Biochemist: The target is a DUF1795 domain-containing protein from a Planctomycetaceae bacterium: MVATRSRKSVTRRTGAVVVSLVVLAAGCDSRPSAPALRDSAVYTNEDAGLKFLVPTGWTCSASAVLPSQIEREIVLAQWRMRTPVQGASVEILCFDKEQRFDLHRYHSGPSHGSKQWNSQTDPAEITINGNSATRLTYVAEISGTEMRKHVVCFRRGLRVFSFIGLFYDNDEKAEQQLQRALDSIQWQG

The starting nanobody, numbered sequentially along its chain, is: QVQLVESGGGLVQAGGSLRLSCAASGIIVSSNVMAWYRQDPGKQRALVARINPHGKIKYDDSVKGRFTISRDNAKNTVHLQMNSLKPEDTAVYYCNAHLIFQGVDYWGQGTQVTVSS

Backbone model:
Amino acid sequence: MVATRSRKSVTRRTGAVVVSLVVLAAGCDSRPSAPALRDSAVYTNEDAGLKFLVPTGWTCSASAVLPSQIEREIVLAQWRMRTPVQGASVEILCFDKEQRFDLHRYHSGPSHGSKQWNSQTDPAEITINGNSATRLTYVAEISGTEMRKHVVCFRRGLRVFSFIGLFYDNDEKAEQQLQRALDSIQWQG
Amino acid sequence: QVQLVESGGGLVQAGGSLRLSCAASGIIVSSNVMAWYRQDPGKQRALVARINPHGKIKYDDSVKGRFTISRDNAKNTVHLQMNSLKPEDTAVYYCNAHLIFQGVDYWGQGTQVTVSS
């Protein structure tokens, strides 16, 4: 008769295991939801509380630890898709800002061999997975090549995190993959 | 990492021809903007010819019809065919790769072209 009581106690510990599974599932490391990217790698930056899905076939070309203090912008991470004809990149910049920091002035300035990026649309306020963001879209001709730059900026405390996607103007597949990755961005806290 | 190695420079008489070659490693020439620049003493480097990944080519006006940029994808090499050379073509010629998605440039060490009158 003792064995039956021990098994009931084990069954109650199975309930505690269910509680442990709920705590683990509720608490951390869940994969961002994006059906079109379910086989994609997960970028995680625990110091920033940031996750997003990296499209399949993109190669990491830079990665950094988030420092406690930032004097200038830093590149937290960068990826590139290599093809003979099609190409794209995404990078994450982080920098401290003043309240009146002008995102458009910052992101329309010189980068990637262009002196200026021209707005495609007005800045848009959007929501990604419950977090407010600003979307900025640009075009430029870089060394004879028509390019698009899509930027999604999050203001997190005293910091700005800018997700910058760069692709050829006519590359609809790169644009789609970039947009799906940006839509997967999640913040903890 | 990325290396660009120029060759084919030298001394040639006016009216002659040279073929410059740029062997690339660490990048794919067909996937990047490739160019030839020249530099005169005390001046900035100036574009001579450029080819982008889609095959669009730009020439400086002073070399149009005389110079031809091309690439050999199988050998990962970019060429500058220089015909009807003039003494004013005398300069150091540099191979350049512009990696749009990283926002960086790579340069070769340069090759001297000297055209005697």

Structural biologist: All the structures and binding effects we discuss are computed, not measured.

Biochemist: What does H54F do in the binder's CDR2?

Structural biologist: The mutant is expected to be a stronger binder. With His54, the nanobody has no reliably predicted placement, whereas Phe54 rests against the target's Val85, Thr145 and Tyr168. A less polar ring probably suits that partly hydrophobic patch. H54F enters the parent sequence, our best design so far.

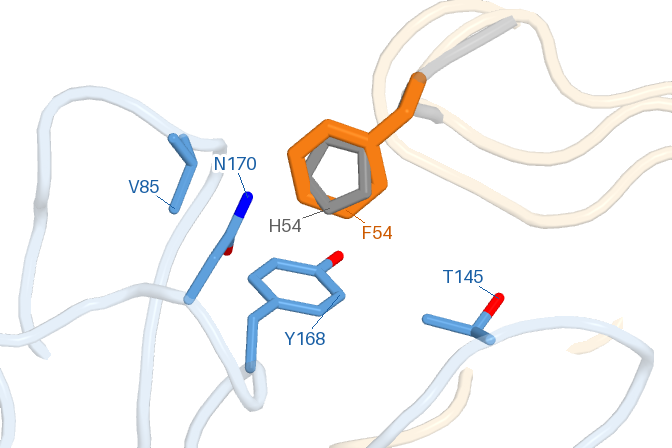
H54F near target Val85, Thr145, Tyr168 and Asn170, with the old binder overlaid on the new pose; old side chains are gray, new ones orange and target residues blue. Dashes in these pictures mark polar contacts in a single prediction; only those that persist from model to model count as bonds in the text.

Biochemist: And Q102R, in CDR3?

Structural biologist: That gives a poorer predicted binder than the parent sequence. Gln102 lies against the target's Arg80, but an arginine only grazes Arg80 and His112. Repulsion between positive charges is a likely cause, and Gln102 stays.

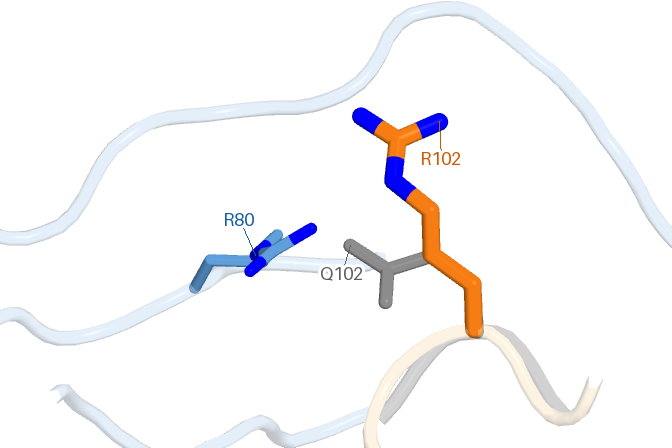
Q102R beside target Arg80.

Biochemist: What about F101R, next door?

Structural biologist: We expect a much weaker binder. Phe101 nestles among the target's Arg80, Gly87, Ala88, Ser89, Met147, Leu166 and Tyr168, and with arginine the model finds no dependable pose. This largely nonpolar pocket, with a positive charge already beside it, seems a bad place for another. Phe101 remains.

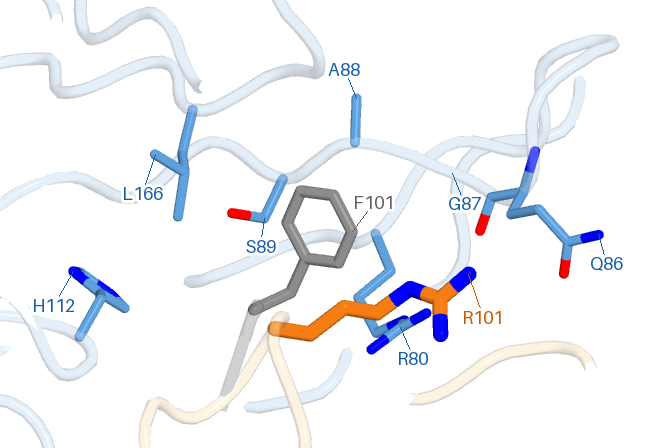
F101R overlaid on the earlier pose, with target Arg80, Gly87, Ala88 and Leu166 among the residues drawn.

Biochemist: How does Y106F in CDR3 compare with the parent sequence?

Structural biologist: It is an equally good predicted binder, more or less. Neither ring makes lasting contact with the target, which may be why the hydroxyl matters little. The mutation is not kept.

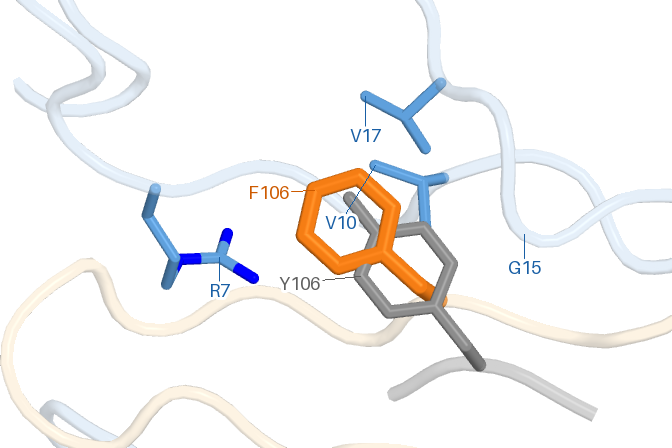
Y106F with target Arg7, Val10, Gly15 and Val17.

Biochemist: What happens with I100R, in the same loop?

Structural biologist: This mutant is a far poorer predicted binder. Ile100 sits against the target's Ile142, Thr145 and Met147, while arginine leaves the docking uncertain. A long, charged side chain presumably cannot replace that hydrophobic packing, so Ile100 stays.

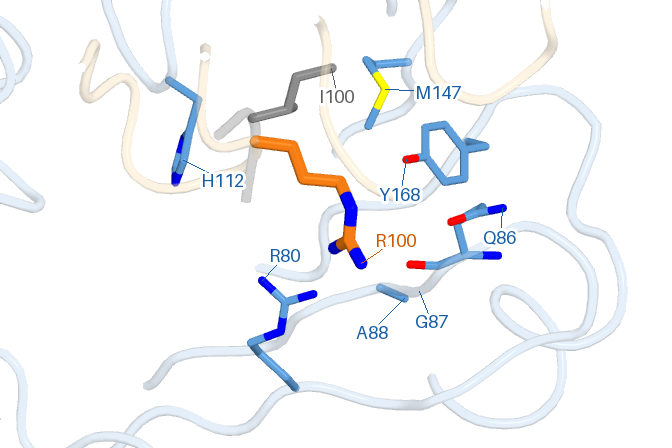
I100R overlaid on the earlier pose, with target residues including His112, Met147 and Tyr168.

Biochemist: And V33Y, over in CDR1?

Structural biologist: It is expected to be a much weaker binder. Val33 touches the target's Ser143, and with tyrosine no convincing complex emerges. There may be too little room for a ring, and the parent sequence keeps valine.

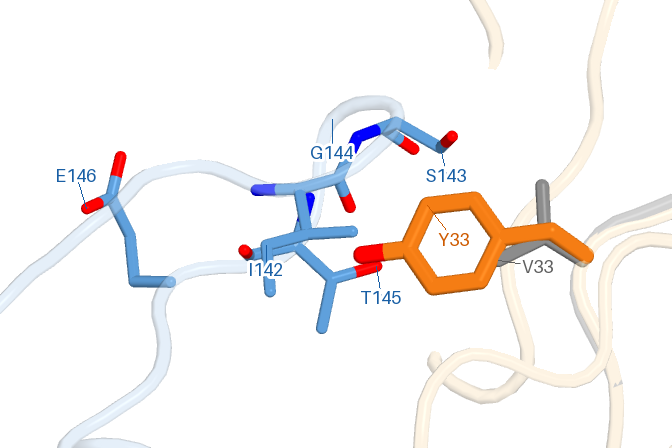
V33Y overlaid on the earlier pose, beside target Ile142 through Glu146.

Biochemist: What does the binder's F101Y do?

Structural biologist: It makes a far poorer predicted binder. Phenylalanine's fit against the target's Ala88, Met147, Leu166 and their neighbours gives way to an uncertain pose. Only a hydroxyl is added, so the pocket appears intolerant of extra polarity or length. Phe101 is retained.

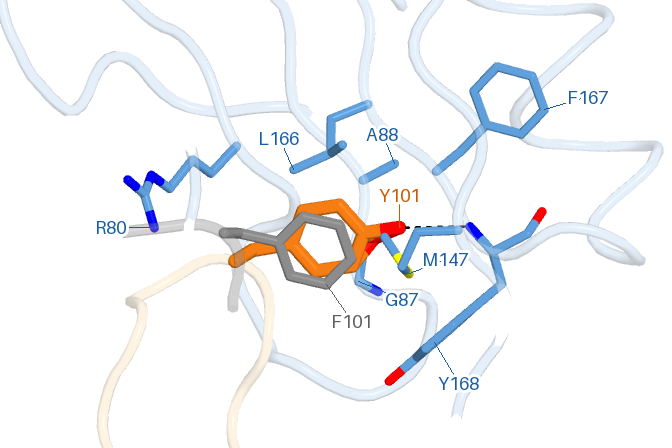
F101Y among target Arg80, Gly87, Ala88, Met147, Leu166, Phe167 and Tyr168.

Biochemist: How about I100S in the binder?

Structural biologist: Expect a much weaker binder, with no trustworthy placement. Serine is probably too small and polar to cover the target's Ile142, Thr145 and Met147 as isoleucine does. Taken with the arginine result, this suggests a need for nonpolar bulk, and Ile100 stays.

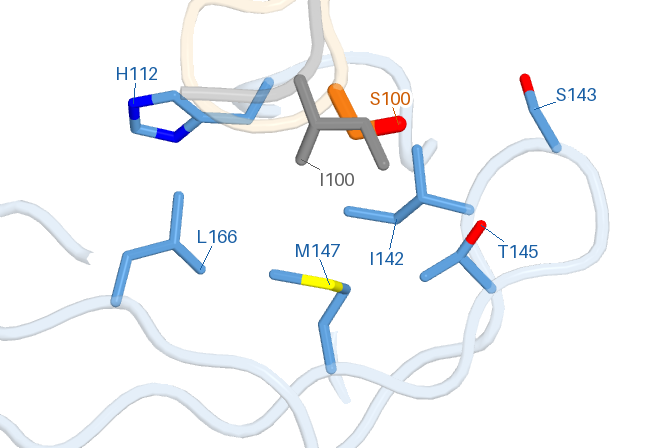
I100S overlaid on the earlier pose, with target residues including Ile142, Thr145 and Met147.

Biochemist: What comes of G103E in CDR3?

Structural biologist: A better predicted binder. Gly103 hardly reaches the target's His112, but glutamate has a side chain to lay against it. The binder's Ser31 also gains contact with target Pro84, while its His98 loses a hydrogen bond to the His112 backbone and its Phe101 loses contact with target Ser89. The new packing plausibly outweighs those losses. G103E joins H54F in the parent sequence.

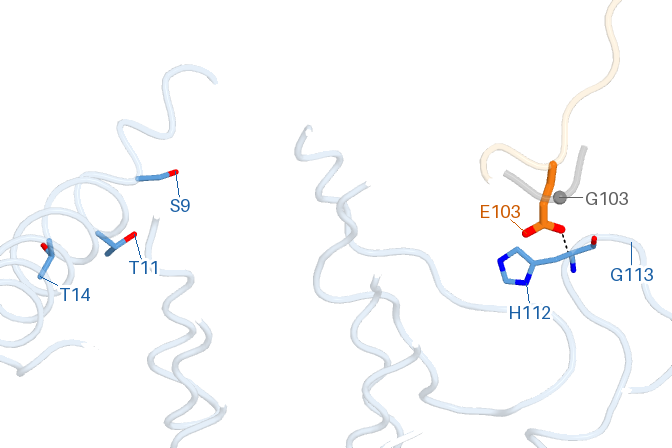
G103E with target Ser9, Thr11, Thr14, His112 and Gly113.

Biochemist: And S30T in CDR1?

Structural biologist: The mutant is expected to be about as strong a binder as the parent sequence. Ser30 just brushes the target's Pro84, and threonine has no persistent contact, so little seems to be at stake. Serine stays.

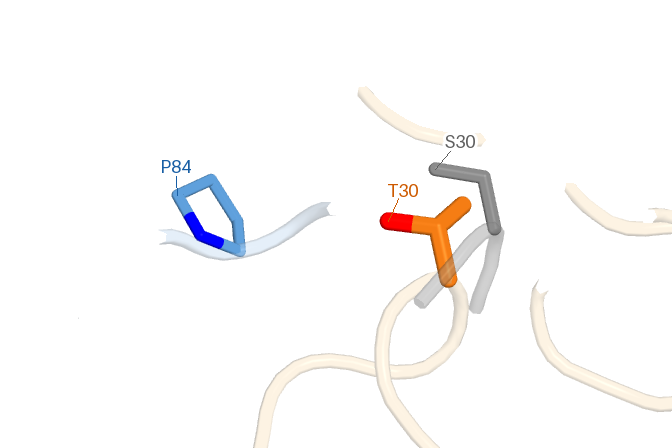
S30T near target Pro84.

Biochemist: What about V33L in that loop?

Structural biologist: That is a far poorer predicted binder. Valine's contact with the target's Ser143 is replaced by an unsettled pose. Leucine and tyrosine are both larger and neither branches at the beta carbon, so valine's compact shape may be what fits. We keep it.

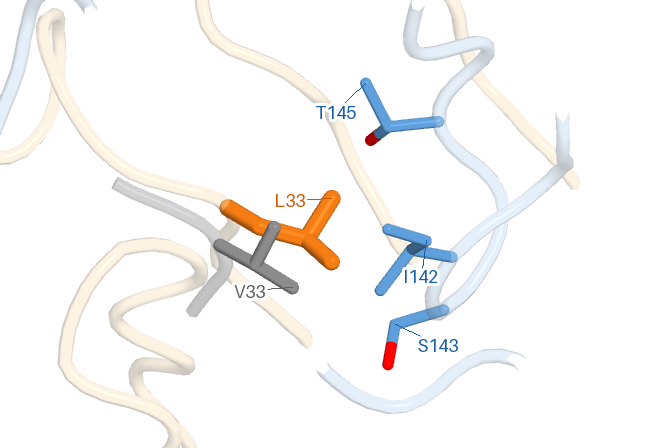
V33L beside target Ile142, Ser143 and Thr145.

Biochemist: How does the binder fare with F54I?

Structural biologist: It is expected to be a much weaker binder. Phe54 now lies against the target's Thr145, Tyr168 and Asn170, whereas the isoleucine mutant cannot be placed with confidence. Hydrophobicity alone seems insufficient, and a broad, flat ring may matter too. Phe54 remains.

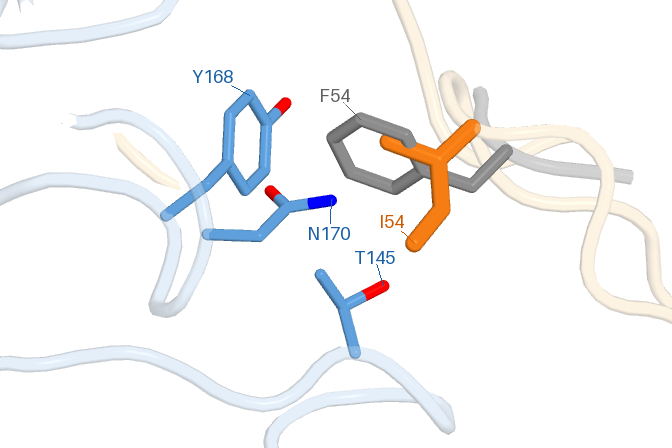
F54I with target Thr145, Tyr168 and Asn170.

Biochemist: What does Q102E do in CDR3?

Structural biologist: It yields a better predicted binder. Where glutamine simply rests against the target's Arg80, glutamate forms a salt bridge with it. The pose shifts: the binder's Phe101 picks up contact with Arg80, and its Ser31 gives up both packing and a hydrogen bond with target Pro84. Since arginine at 102 goes the other way, charge complementarity is the likely explanation. Q102E is carried forward.

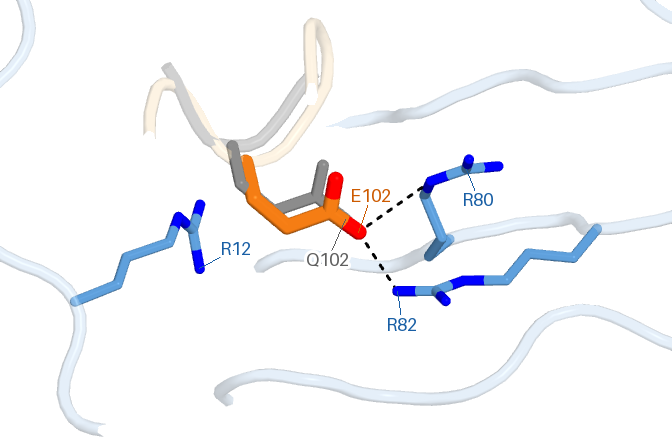
Q102E with target Arg12, Arg80 and Arg82, the old binder overlaid on the new pose.

Biochemist: And D105N, further along CDR3?

Structural biologist: We expect a stronger binder. Asp105 makes a backbone-to-backbone hydrogen bond with the target's Thr4, while asparagine has no consistent contact. Elsewhere, the binder's His98 gains a hydrogen bond to target Ser143, and its Glu103 gains packing against target Ser111 but loses a hydrogen bond to His112. The contacts at 105 do not explain the gain, which may be indirect. D105N enters the parent sequence.

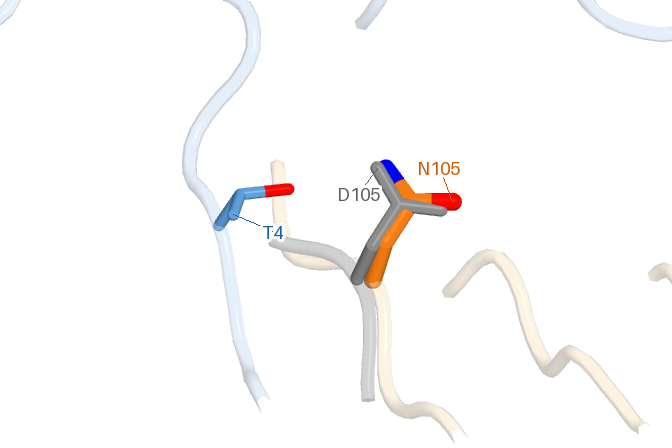
D105N near target Thr4.

Biochemist: What about F54N in CDR2?

Structural biologist: The result is a far poorer predicted binder. Phe54 leans on the target's Tyr168 and Asn170, but asparagine holds no stable contact, and the binder's Glu103 also loses touch with target Ser111. Alongside histidine and isoleucine, this points to a need for a large, nonpolar ring. Phe54 stays.

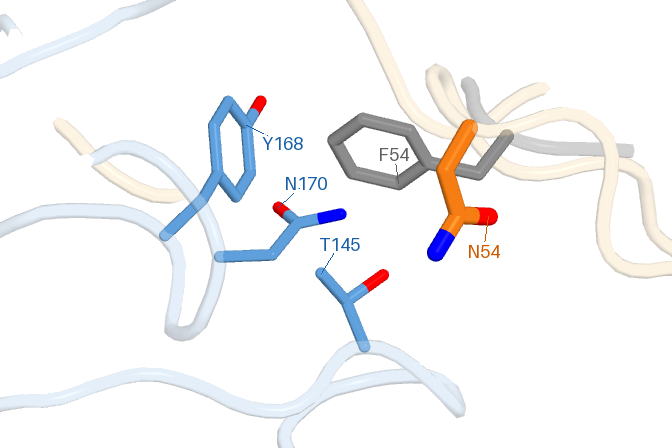
F54N with target Thr145, Tyr168 and Asn170.

Biochemist: Which design comes out best overall?

Structural biologist: The one carrying H54F, Q102E, G103E and D105N. It has a confidently modelled interface and is expected to be a much stronger binder than the starting nanobody.

Its sequence is: QVQLVESGGGLVQAGGSLRLSCAASGIIVSSNVMAWYRQDPGKQRALVARINPFGKIKYDDSVKGRFTISRDNAKNTVHLQMNSLKPEDTAVYYCNAHLIFEEVNYWGQGTQVTVSS

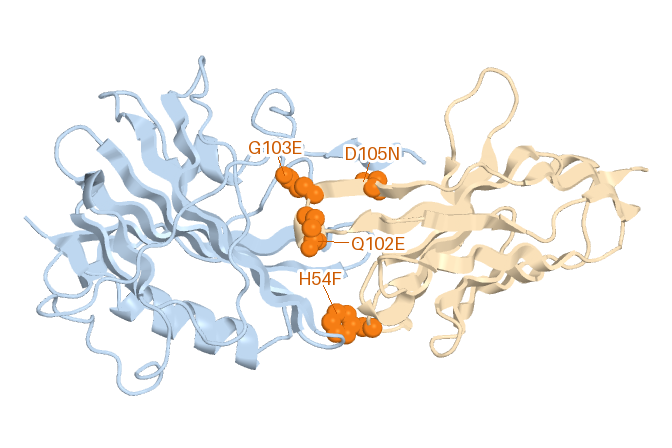
The whole final complex, with the target pale blue, the binder pale orange and side chains that differ from the start as orange spheres.

Biochemist: So what does this target want from a binder?

Structural biologist: The predictions favor a hydrophobic core from CDR3, with the binder's Ile100 on target Ile142, Thr145 and Met147, and its Phe101 in the pocket that includes Ala88, Met147, Leu166, Phe167 and Tyr168. They also favor phenylalanine at binder position 54, against target Tyr168 and Asn170, and a compact valine at 33, against Ser143.

Around that core, they favor the binder's Glu102 pairing with target Arg80 and Arg82, its Glu103 against Ser111 and His112, and asparagine over aspartate at 105. The binder's Arg50, Asn52 and His98 hydrogen-bond to the target's Ser143 to Thr145 stretch, and its Lys56 forms a salt bridge with target Glu141, though none of these binder residues is tested by mutation.

Conservative changes at binder positions 30 and 106 make little predicted difference. The changes to avoid are positive charge at 100 through 102, serine at 100, a hydroxyl on the ring at 101, larger side chains at 33, and a smaller or more polar replacement for Phe54.